# Mutating a minibinder against a nucleotidyltransferase domain-containing protein

The target is a nucleotidyltransferase domain-containing protein from Acidobacteriota.

Target sequence: MPAETYEKIVALCRKYRIRELSLFGSRVRGDFNDASDYDFLVDFFPDARIGLFEFSGIQIELQDMLGHRVDLVPKIGLKPIIKNRVLSEAKIIYEG

Starting binder: MTRRERIIELAKEHAREIYELLKNGRPEESPLALDDLRERGLDPNDPDDIEAFIRELERIEAAQ

Structure prediction before any mutation:
């Protein structure tokens, strides 16, 4: 990940009180193409009080930074059937 | 579309997903939307309140 893009992601995480941001899915496994989405797993500090507007804002900012569609998934919203797989492949890119 | 319009559209999409989960009798498994709805006095576990929130977002978008 380019250093300039990473610096923007760090600033975004601080602004929205993100505790942990991880990349998972095809971009981590290497089975992606130029059109592939980015899949992020996000965990917020308990006092962040994130609503739909703020969550959607984070998602749009990431899309603008990366030039691709972004799926943003809250860690506590992982469905049990996929949780073990996602957590096992996830690569942490930011810890607050 | 402006960035704000894109954010509103995405927020409506997330709210519709919550609405469908609640309408289908499946307990909410997503933690999102609680503060937005609470600030408006809406219950994120009530499908009528989720629908009201979606209509409010549509009204904000139409006022752009």
């Amino acid at each position: 990940m380019p250093a300039e893009t990473y610096e923007k992601i760090v600033a975004l995480c601080r602004k929205y009180r993100i505790r942990e941001l991880s990349l998972f899915g095809s971009r981590v496994r290497g089975d992606f193409n130029d059109a592939s989405d980015y899949d992020f797993l996000v965990d917020f500090f308990p006092d962040a009080r994130i609503g739909l507007f703020e969550f959607s804002g984070i998602q749009i900012e990431l899309q603008d930074m990366l030039g691709h569609r972004v799926d943003l998934v809250p860690k506590i919203g992982l469905k049990p059937i996929i949780k073990n797989r996602v957590l096992s492949e996830a690569k942490i890119i930011y810890e607050g | 579309m402006t960035r704000r319009e894109r954010i509103i559209e995405l927020a409506k999409e997330h709210a519709r997903e919550i609405y469908e989960l609640l309408k289908n009798g499946r307990p909410e498994e997503s933690p999102l939307a609680l503060d937005d709805l609470r600030e408006r006095g809406l219950d994120p576990n009530d499908p009528d309140d989720i629908e009201a929130f979606i209509r409010e977002l549509e009204r904000i978008e139409a006022a752009q």

However plausible they seem, the structures and binding effects described here are computed, not measured.

Round 1. L10F/L32A/D36E changes three binder residues: L10 lies against the target's S56, Q59 and I60, L32 meets its F55 and P74, and D36 touches its G51 and hydrogen-bonds to its backbone at L52 and F53. When introduced together, these mutations are predicted to impair binding severely, so the starting binder remains the parent sequence. No reliable bound arrangement emerges, and the damage cannot be assigned to any one mutation.

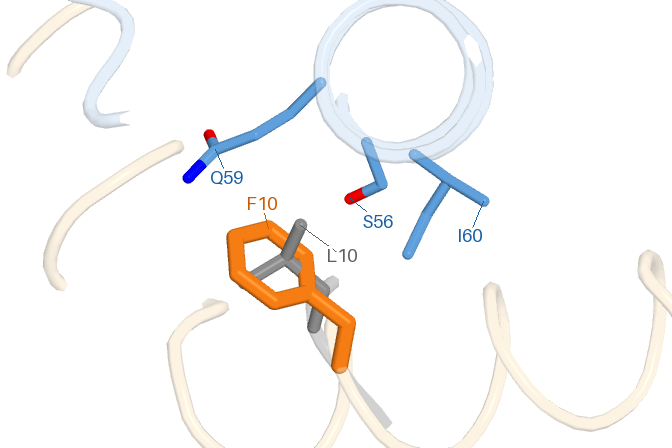
L10F, with the old side chain in gray, the new one in orange, and target residues S56, Q59 and I60 in blue. Dashes in these pictures mark polar contacts in a single prediction; the text counts only contacts that most of the models share.

Round 2. H14Y replaces a helix 1 histidine that rests on target L52 and F55 and hydrogen-bonds to target Q59. Introducing it keeps predicted affinity about level, and the parent sequence stands. Tyrosine makes the same contacts, probably because it too combines a flat ring with a polar group.

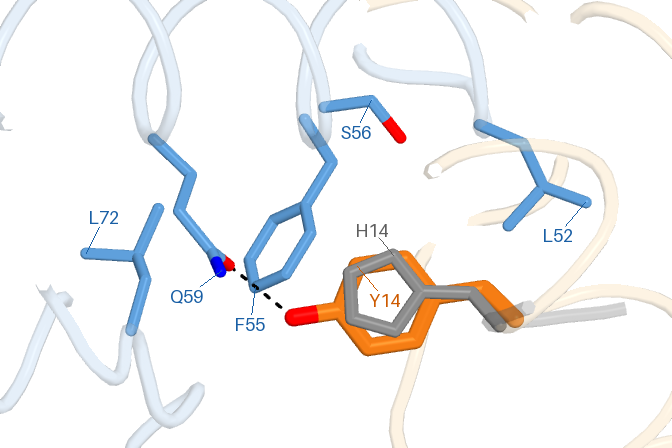
H14Y beside target L52, F55 and Q59.

Round 3. L32G removes the helix 2 side chain that meets target F55 and P74. This variant is predicted to bind worse and is set aside. Glycine forms a backbone hydrogen bond with target I50, and binder I7 reaches target F53, but these apparently cannot replace the lost hydrophobic packing. Glycine's flexibility may also loosen the helix.

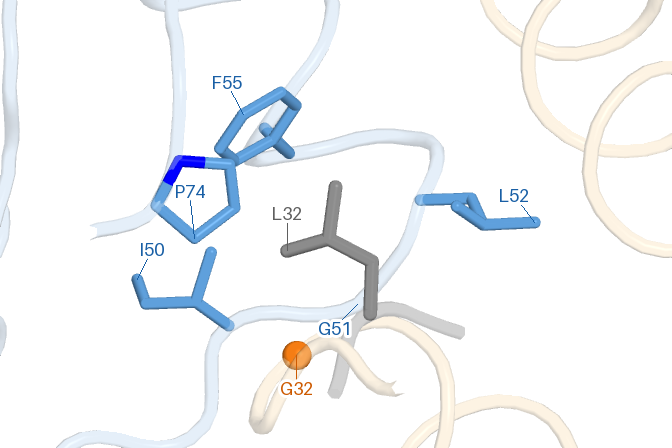
L32G with target I50, F55 and P74.

Round 4. L32M puts methionine in place of the same leucine, next to target F55 and P74. In this binder, it has little effect on computed binding and is not kept. Methionine retains only the P74 contact, while binder I7 and D35 pick up target F53 and I50, respectively. The comparison with glycine suggests that hydrophobic bulk matters more here than exact shape.

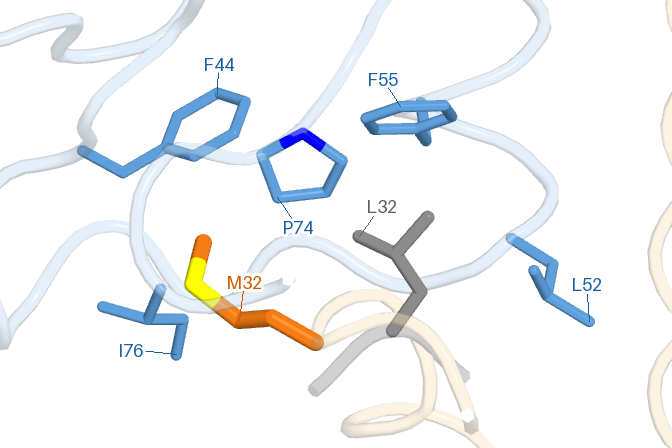
L32M near target F44, F55 and P74.

Round 5. L10A/R40H/I60P shortens the leucine facing target S56, Q59 and I60, and replaces binder R40 and I60, which only graze target F53. Introducing the set sharply lowers predicted affinity, and it is dropped. The binder cannot be placed reliably. Proline, lacking a backbone amide hydrogen, could disrupt helix 3, though its effect is not isolated.

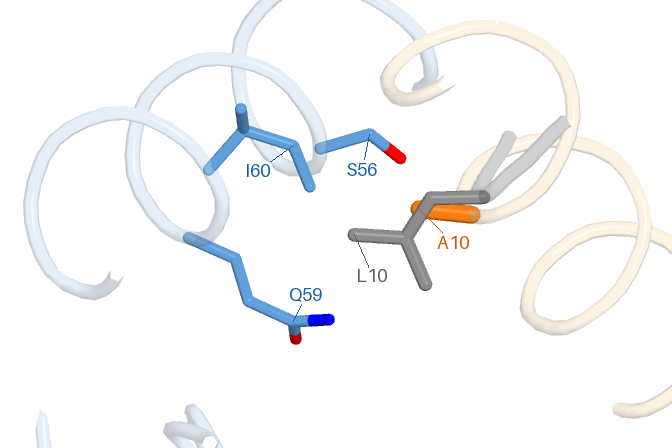
L10A opposite target S56, Q59 and I60.

Round 6. R3A/F53Y/L57R alters binder R3, which forms a salt bridge with target D64, and binder F53 and L57, which touch target L52 and F53, respectively. The variant is modelled as binding far worse and is discarded. With no trustworthy complex to inspect, the missing salt bridge and the added polarity at a hydrophobic patch are only possible explanations.

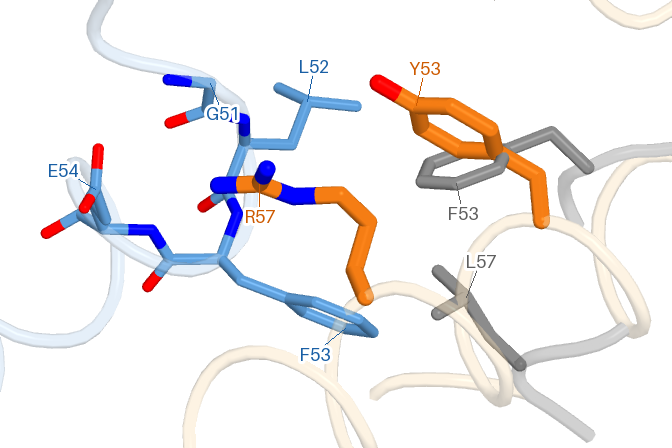
F53Y/L57R laid onto the parent's pose, near target L52, F53 and E54.

Round 7. R6Y/L10F/F53S changes binder R6, which leans on target I60 and pairs with D64, binder L10, beside target S56, Q59 and I60, and binder F53, against target L52. Together these mutations greatly impair predicted binding, leaving the parent sequence in place. The bound geometry is uncertain, but lost charge pairing, crowding or reduced hydrophobic packing could each contribute.

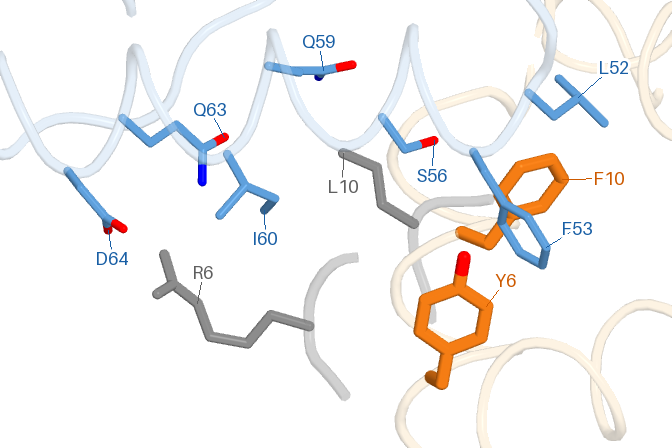
R6Y/L10F superimposed on the parent's pose, with target S56, Q59, I60 and D64.

Round 8. R3N/R6Y/A11L replaces both arginines that pair with target D64, along with an alanine that touches target L52 and hydrogen-bonds through its backbone to target S56. Introducing them lowers expected affinity steeply, and none is retained. No convincing pose is found. Neither new residue at 3 or 6 can form a salt bridge, and leucine may be too large for position 11.

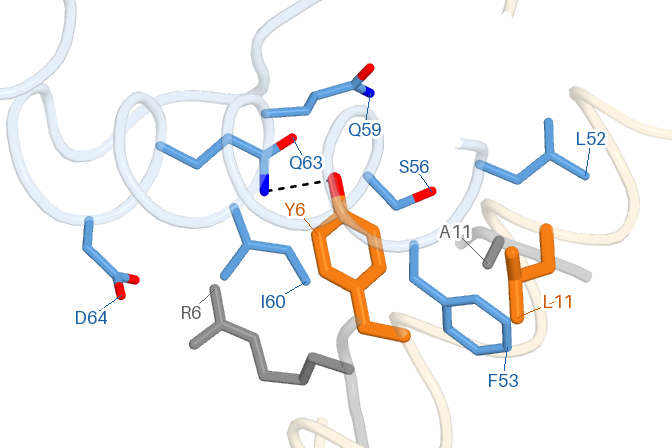
R6Y/A11L with target L52, S56, I60 and D64.

Round 9. R6S/E29Q/L57F affects binder R6, at target I60 and D64, binder E29, which brushes target I76, G77 and K79, and binder L57, on target F53. This variant is predicted to bind worse and is not adopted. Its placement is unresolved, so loss of the arginine's salt bridge is just one candidate cause.

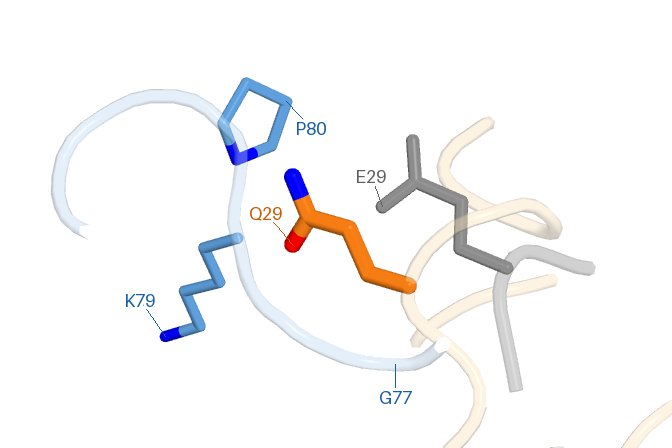
E29Q near target G77, K79 and P80.

Round 10. R3G removes one of the arginines paired with target D64. When introduced alone, it impairs predicted binding, and the parent sequence stays. Glycine makes no lasting target contact, although binder I7 gains target F53. The arginine appears useful, whether for its charge, its greater helix propensity or both.

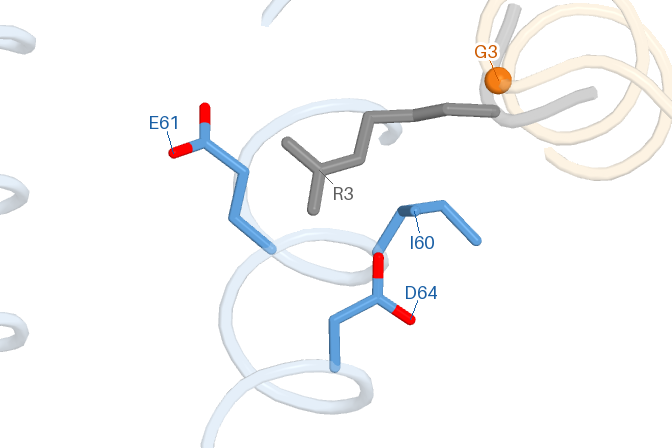
R3G beside target I60, E61 and D64.

Round 11. R3Q/A11G/L57E changes the binder's partners for target D64, for target L52 and S56, and for target F53, respectively. Introducing this combination greatly reduces computed affinity, so it is left behind. There is no dependable model of the complex. A lost salt bridge, a glycine within a helix and a charge beside an aromatic ring are all plausible costs.

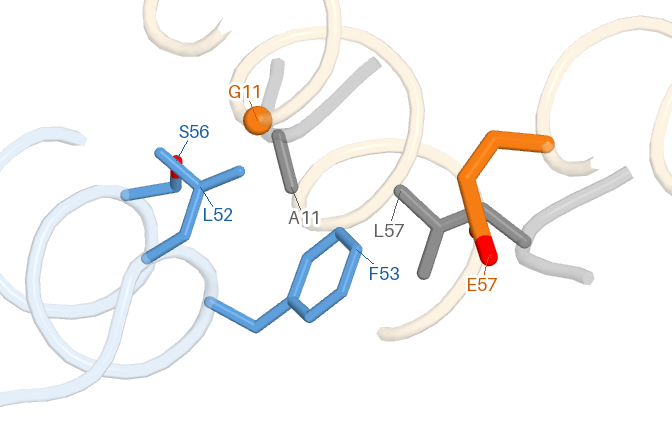
A11G/L57E with target L52, F53 and S56.

Round 12. L10R places a charged residue where leucine contacts target S56, Q59 and I60. The variant is predicted to bind much as before and is not carried forward. Arginine keeps target S56 and hydrogen-bonds to Q63, but approaches the target's positive R69. Target F53 also trades binder L57 for I7. These gains and losses may roughly cancel.

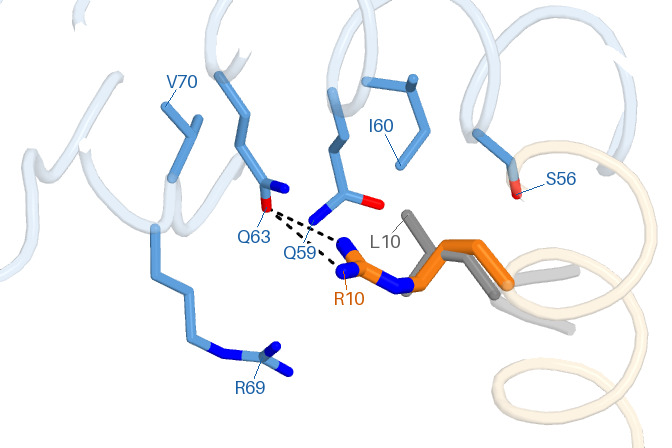
L10R among target S56, Q63 and R69.

Round 13. D35F replaces a helix 2 aspartate that lies against target R49 and forms a salt bridge with it. When introduced into this binder, it is predicted to improve binding greatly, and the variant becomes the parent sequence. The binder shifts, with F35 settling among target F44, I50, P74 and I76. Binder E28 gains target K79, and binder P31 gains target V73 and G77, while binder H14, L32 and D36 lose their packing against target F55, P74 and G51, respectively. Burying a ring in this hydrophobic patch probably yields more than the salt bridge, whose charges water can readily solvate.

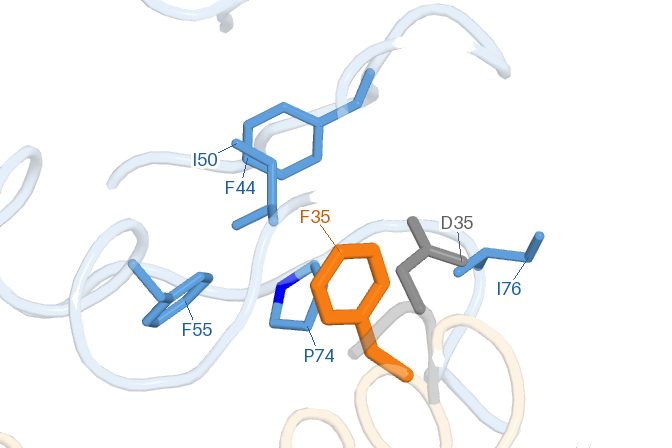
D35F with target F44, I50, P74 and I76, the old binder laid onto the new pose.

Round 14. E29D/P31A/E39Q acts on the new parent sequence, where E29 has no persistent partner, P31 meets target V73, P74, G77 and L78, and E39 hydrogen-bonds to the backbone of target I50. Introducing the set raises predicted affinity, and all three mutations join the parent sequence. D29 forms a salt bridge with target K79, A31 keeps proline's contacts except V73, and Q39 retains the hydrogen bond while adding packing against target R49 and I50. Binder D36 stops packing against target L52. The new charge pair may help, but this round cannot separate the three contributions.

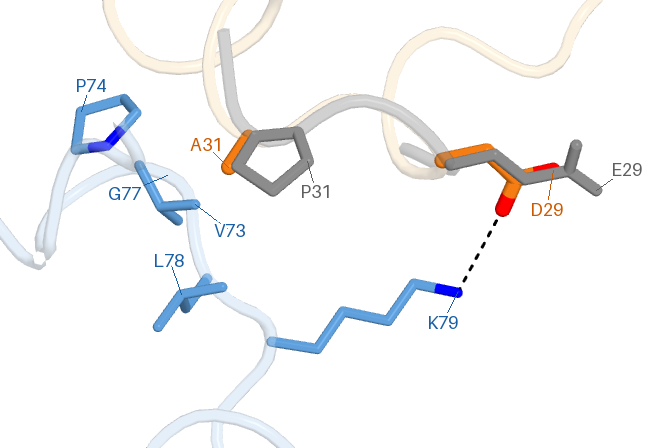
E29D/P31A alongside target P74, G77, L78 and K79.

Round 15. L34Y enlarges a helix 2 residue that touches target G77. The variant is expected to bind far worse and is rejected. Tyrosine reaches target I76 as well as G77, and binder D36 regains target L52. These contacts do not explain the loss, a reminder that touching more of the target need not help.

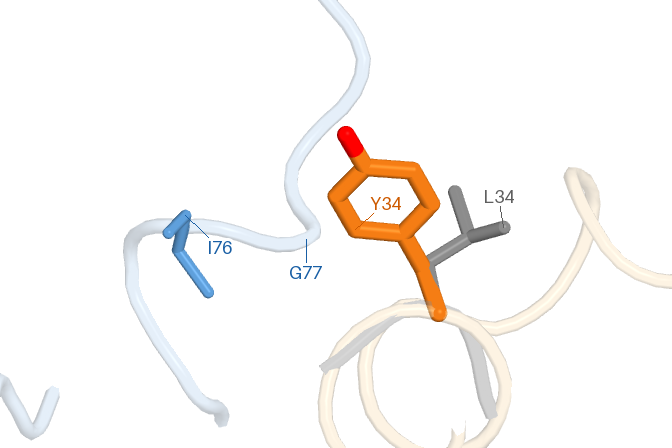
L34Y next to target I76 and G77.

Round 16. R6Q/A11V/R38K changes binder R6, at target I60 and D64, binder A11, now at target L52, F53 and S56, and binder R38, against target I76. When combined, they severely impair modelled binding and are dropped. Q6 loses the salt bridge and only skims I60, V11 loses the backbone hydrogen bond to S56, and K38 scarcely reaches I76. Target L52 gains binder D36 but loses binder H14 and I60, and binder Q39 no longer packs against target I50. Branched valine might push the helices apart, although any of the three mutations could be responsible.

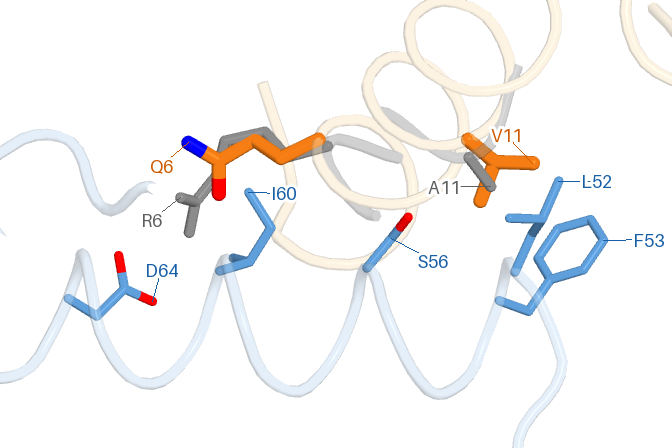
R6Q/A11V with target L52, F53, S56, I60 and D64.

Round 17. A31P restores proline where alanine contacts target P74, G77 and L78. Introducing it leaves predicted affinity about the same, so the parent sequence keeps alanine. Proline recovers target V73, binder D36 regains target L52, and binder Q39 exchanges packing on target I50 for a hydrogen bond to the backbone of target A48. Either residue seems acceptable, perhaps because proline is well tolerated at the start of a helix.

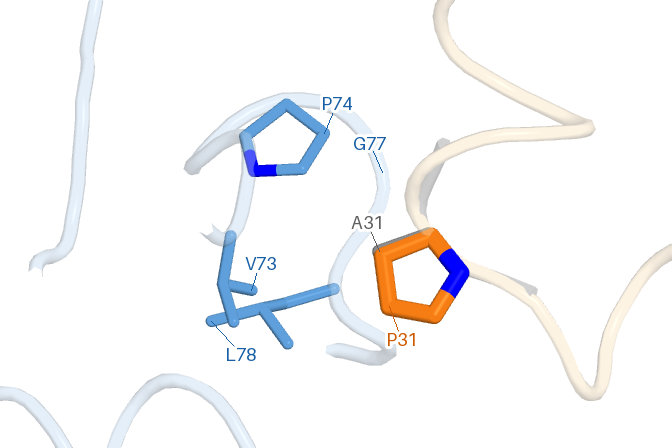
A31P against target V73, P74, G77 and L78.

Round 18. Q39E restores glutamate where glutamine rests on target R49 and I50 and hydrogen-bonds to the I50 backbone. The variant is computed to bind about equally well, and glutamine stays. Glutamate loses the packing but keeps the hydrogen bond, while binder D36 again touches target L52. With round 17, this points to E29D as the likeliest source of the gain in round 14, although it is never tested alone.

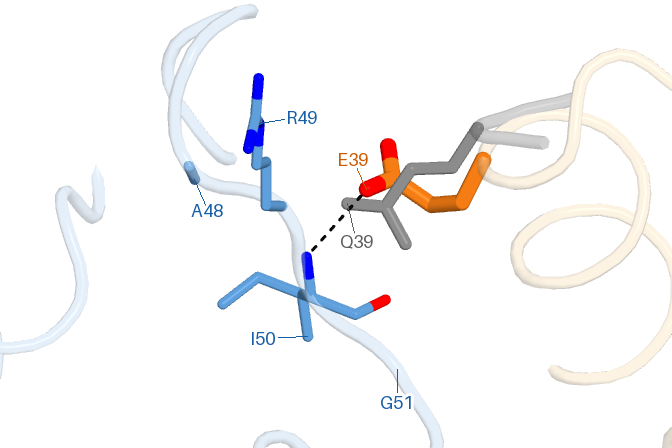
Q39E beside target A48, R49 and I50.

The best design overall carries E29D/P31A/D35F/E39Q, from rounds 13 and 14. It is predicted to bind far better than the starting binder, and its interface is modelled with confidence.

Final binder: MTRRERIIELAKEHAREIYELLKNGRPEDSALALFDLRQRGLDPNDPDDIEAFIRELERIEAAQ

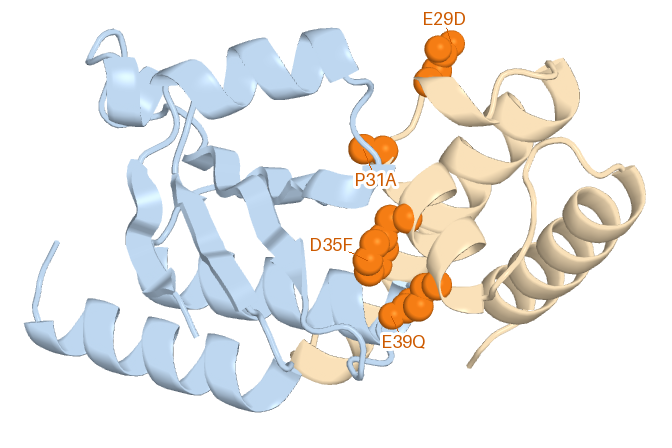
The final complex, with the target in pale blue, the binder in pale orange and the E29D/P31A/D35F/E39Q side chains as orange spheres.

Against this target, the predictions most clearly favor a large hydrophobic side chain at binder position 35, where phenylalanine covers target F44, I50 and P74. Around it, they favor aspartate at 29 to pair with target K79, alanine or proline at 31, and glutamine or glutamate at 39 to hydrogen-bond with the backbone of target I50. In the starting pose, position 32 does best with hydrophobic bulk, either leucine or methionine.

Binder helix 1 carries much of the remaining interface, along the target helix from L52 to D64. The predictions favor keeping arginine at 3, and probably at 6, opposite target D64, and they accept histidine or tyrosine at 14 and leucine or arginine at 10. Alanine at 11 and hydrophobic helix 3 residues near target L52 and F53 also look worth preserving, though that evidence comes only from combined mutations. The predictions disfavor glycine at 3 or 32, tyrosine at 34, and changing several contacts with that target helix at once.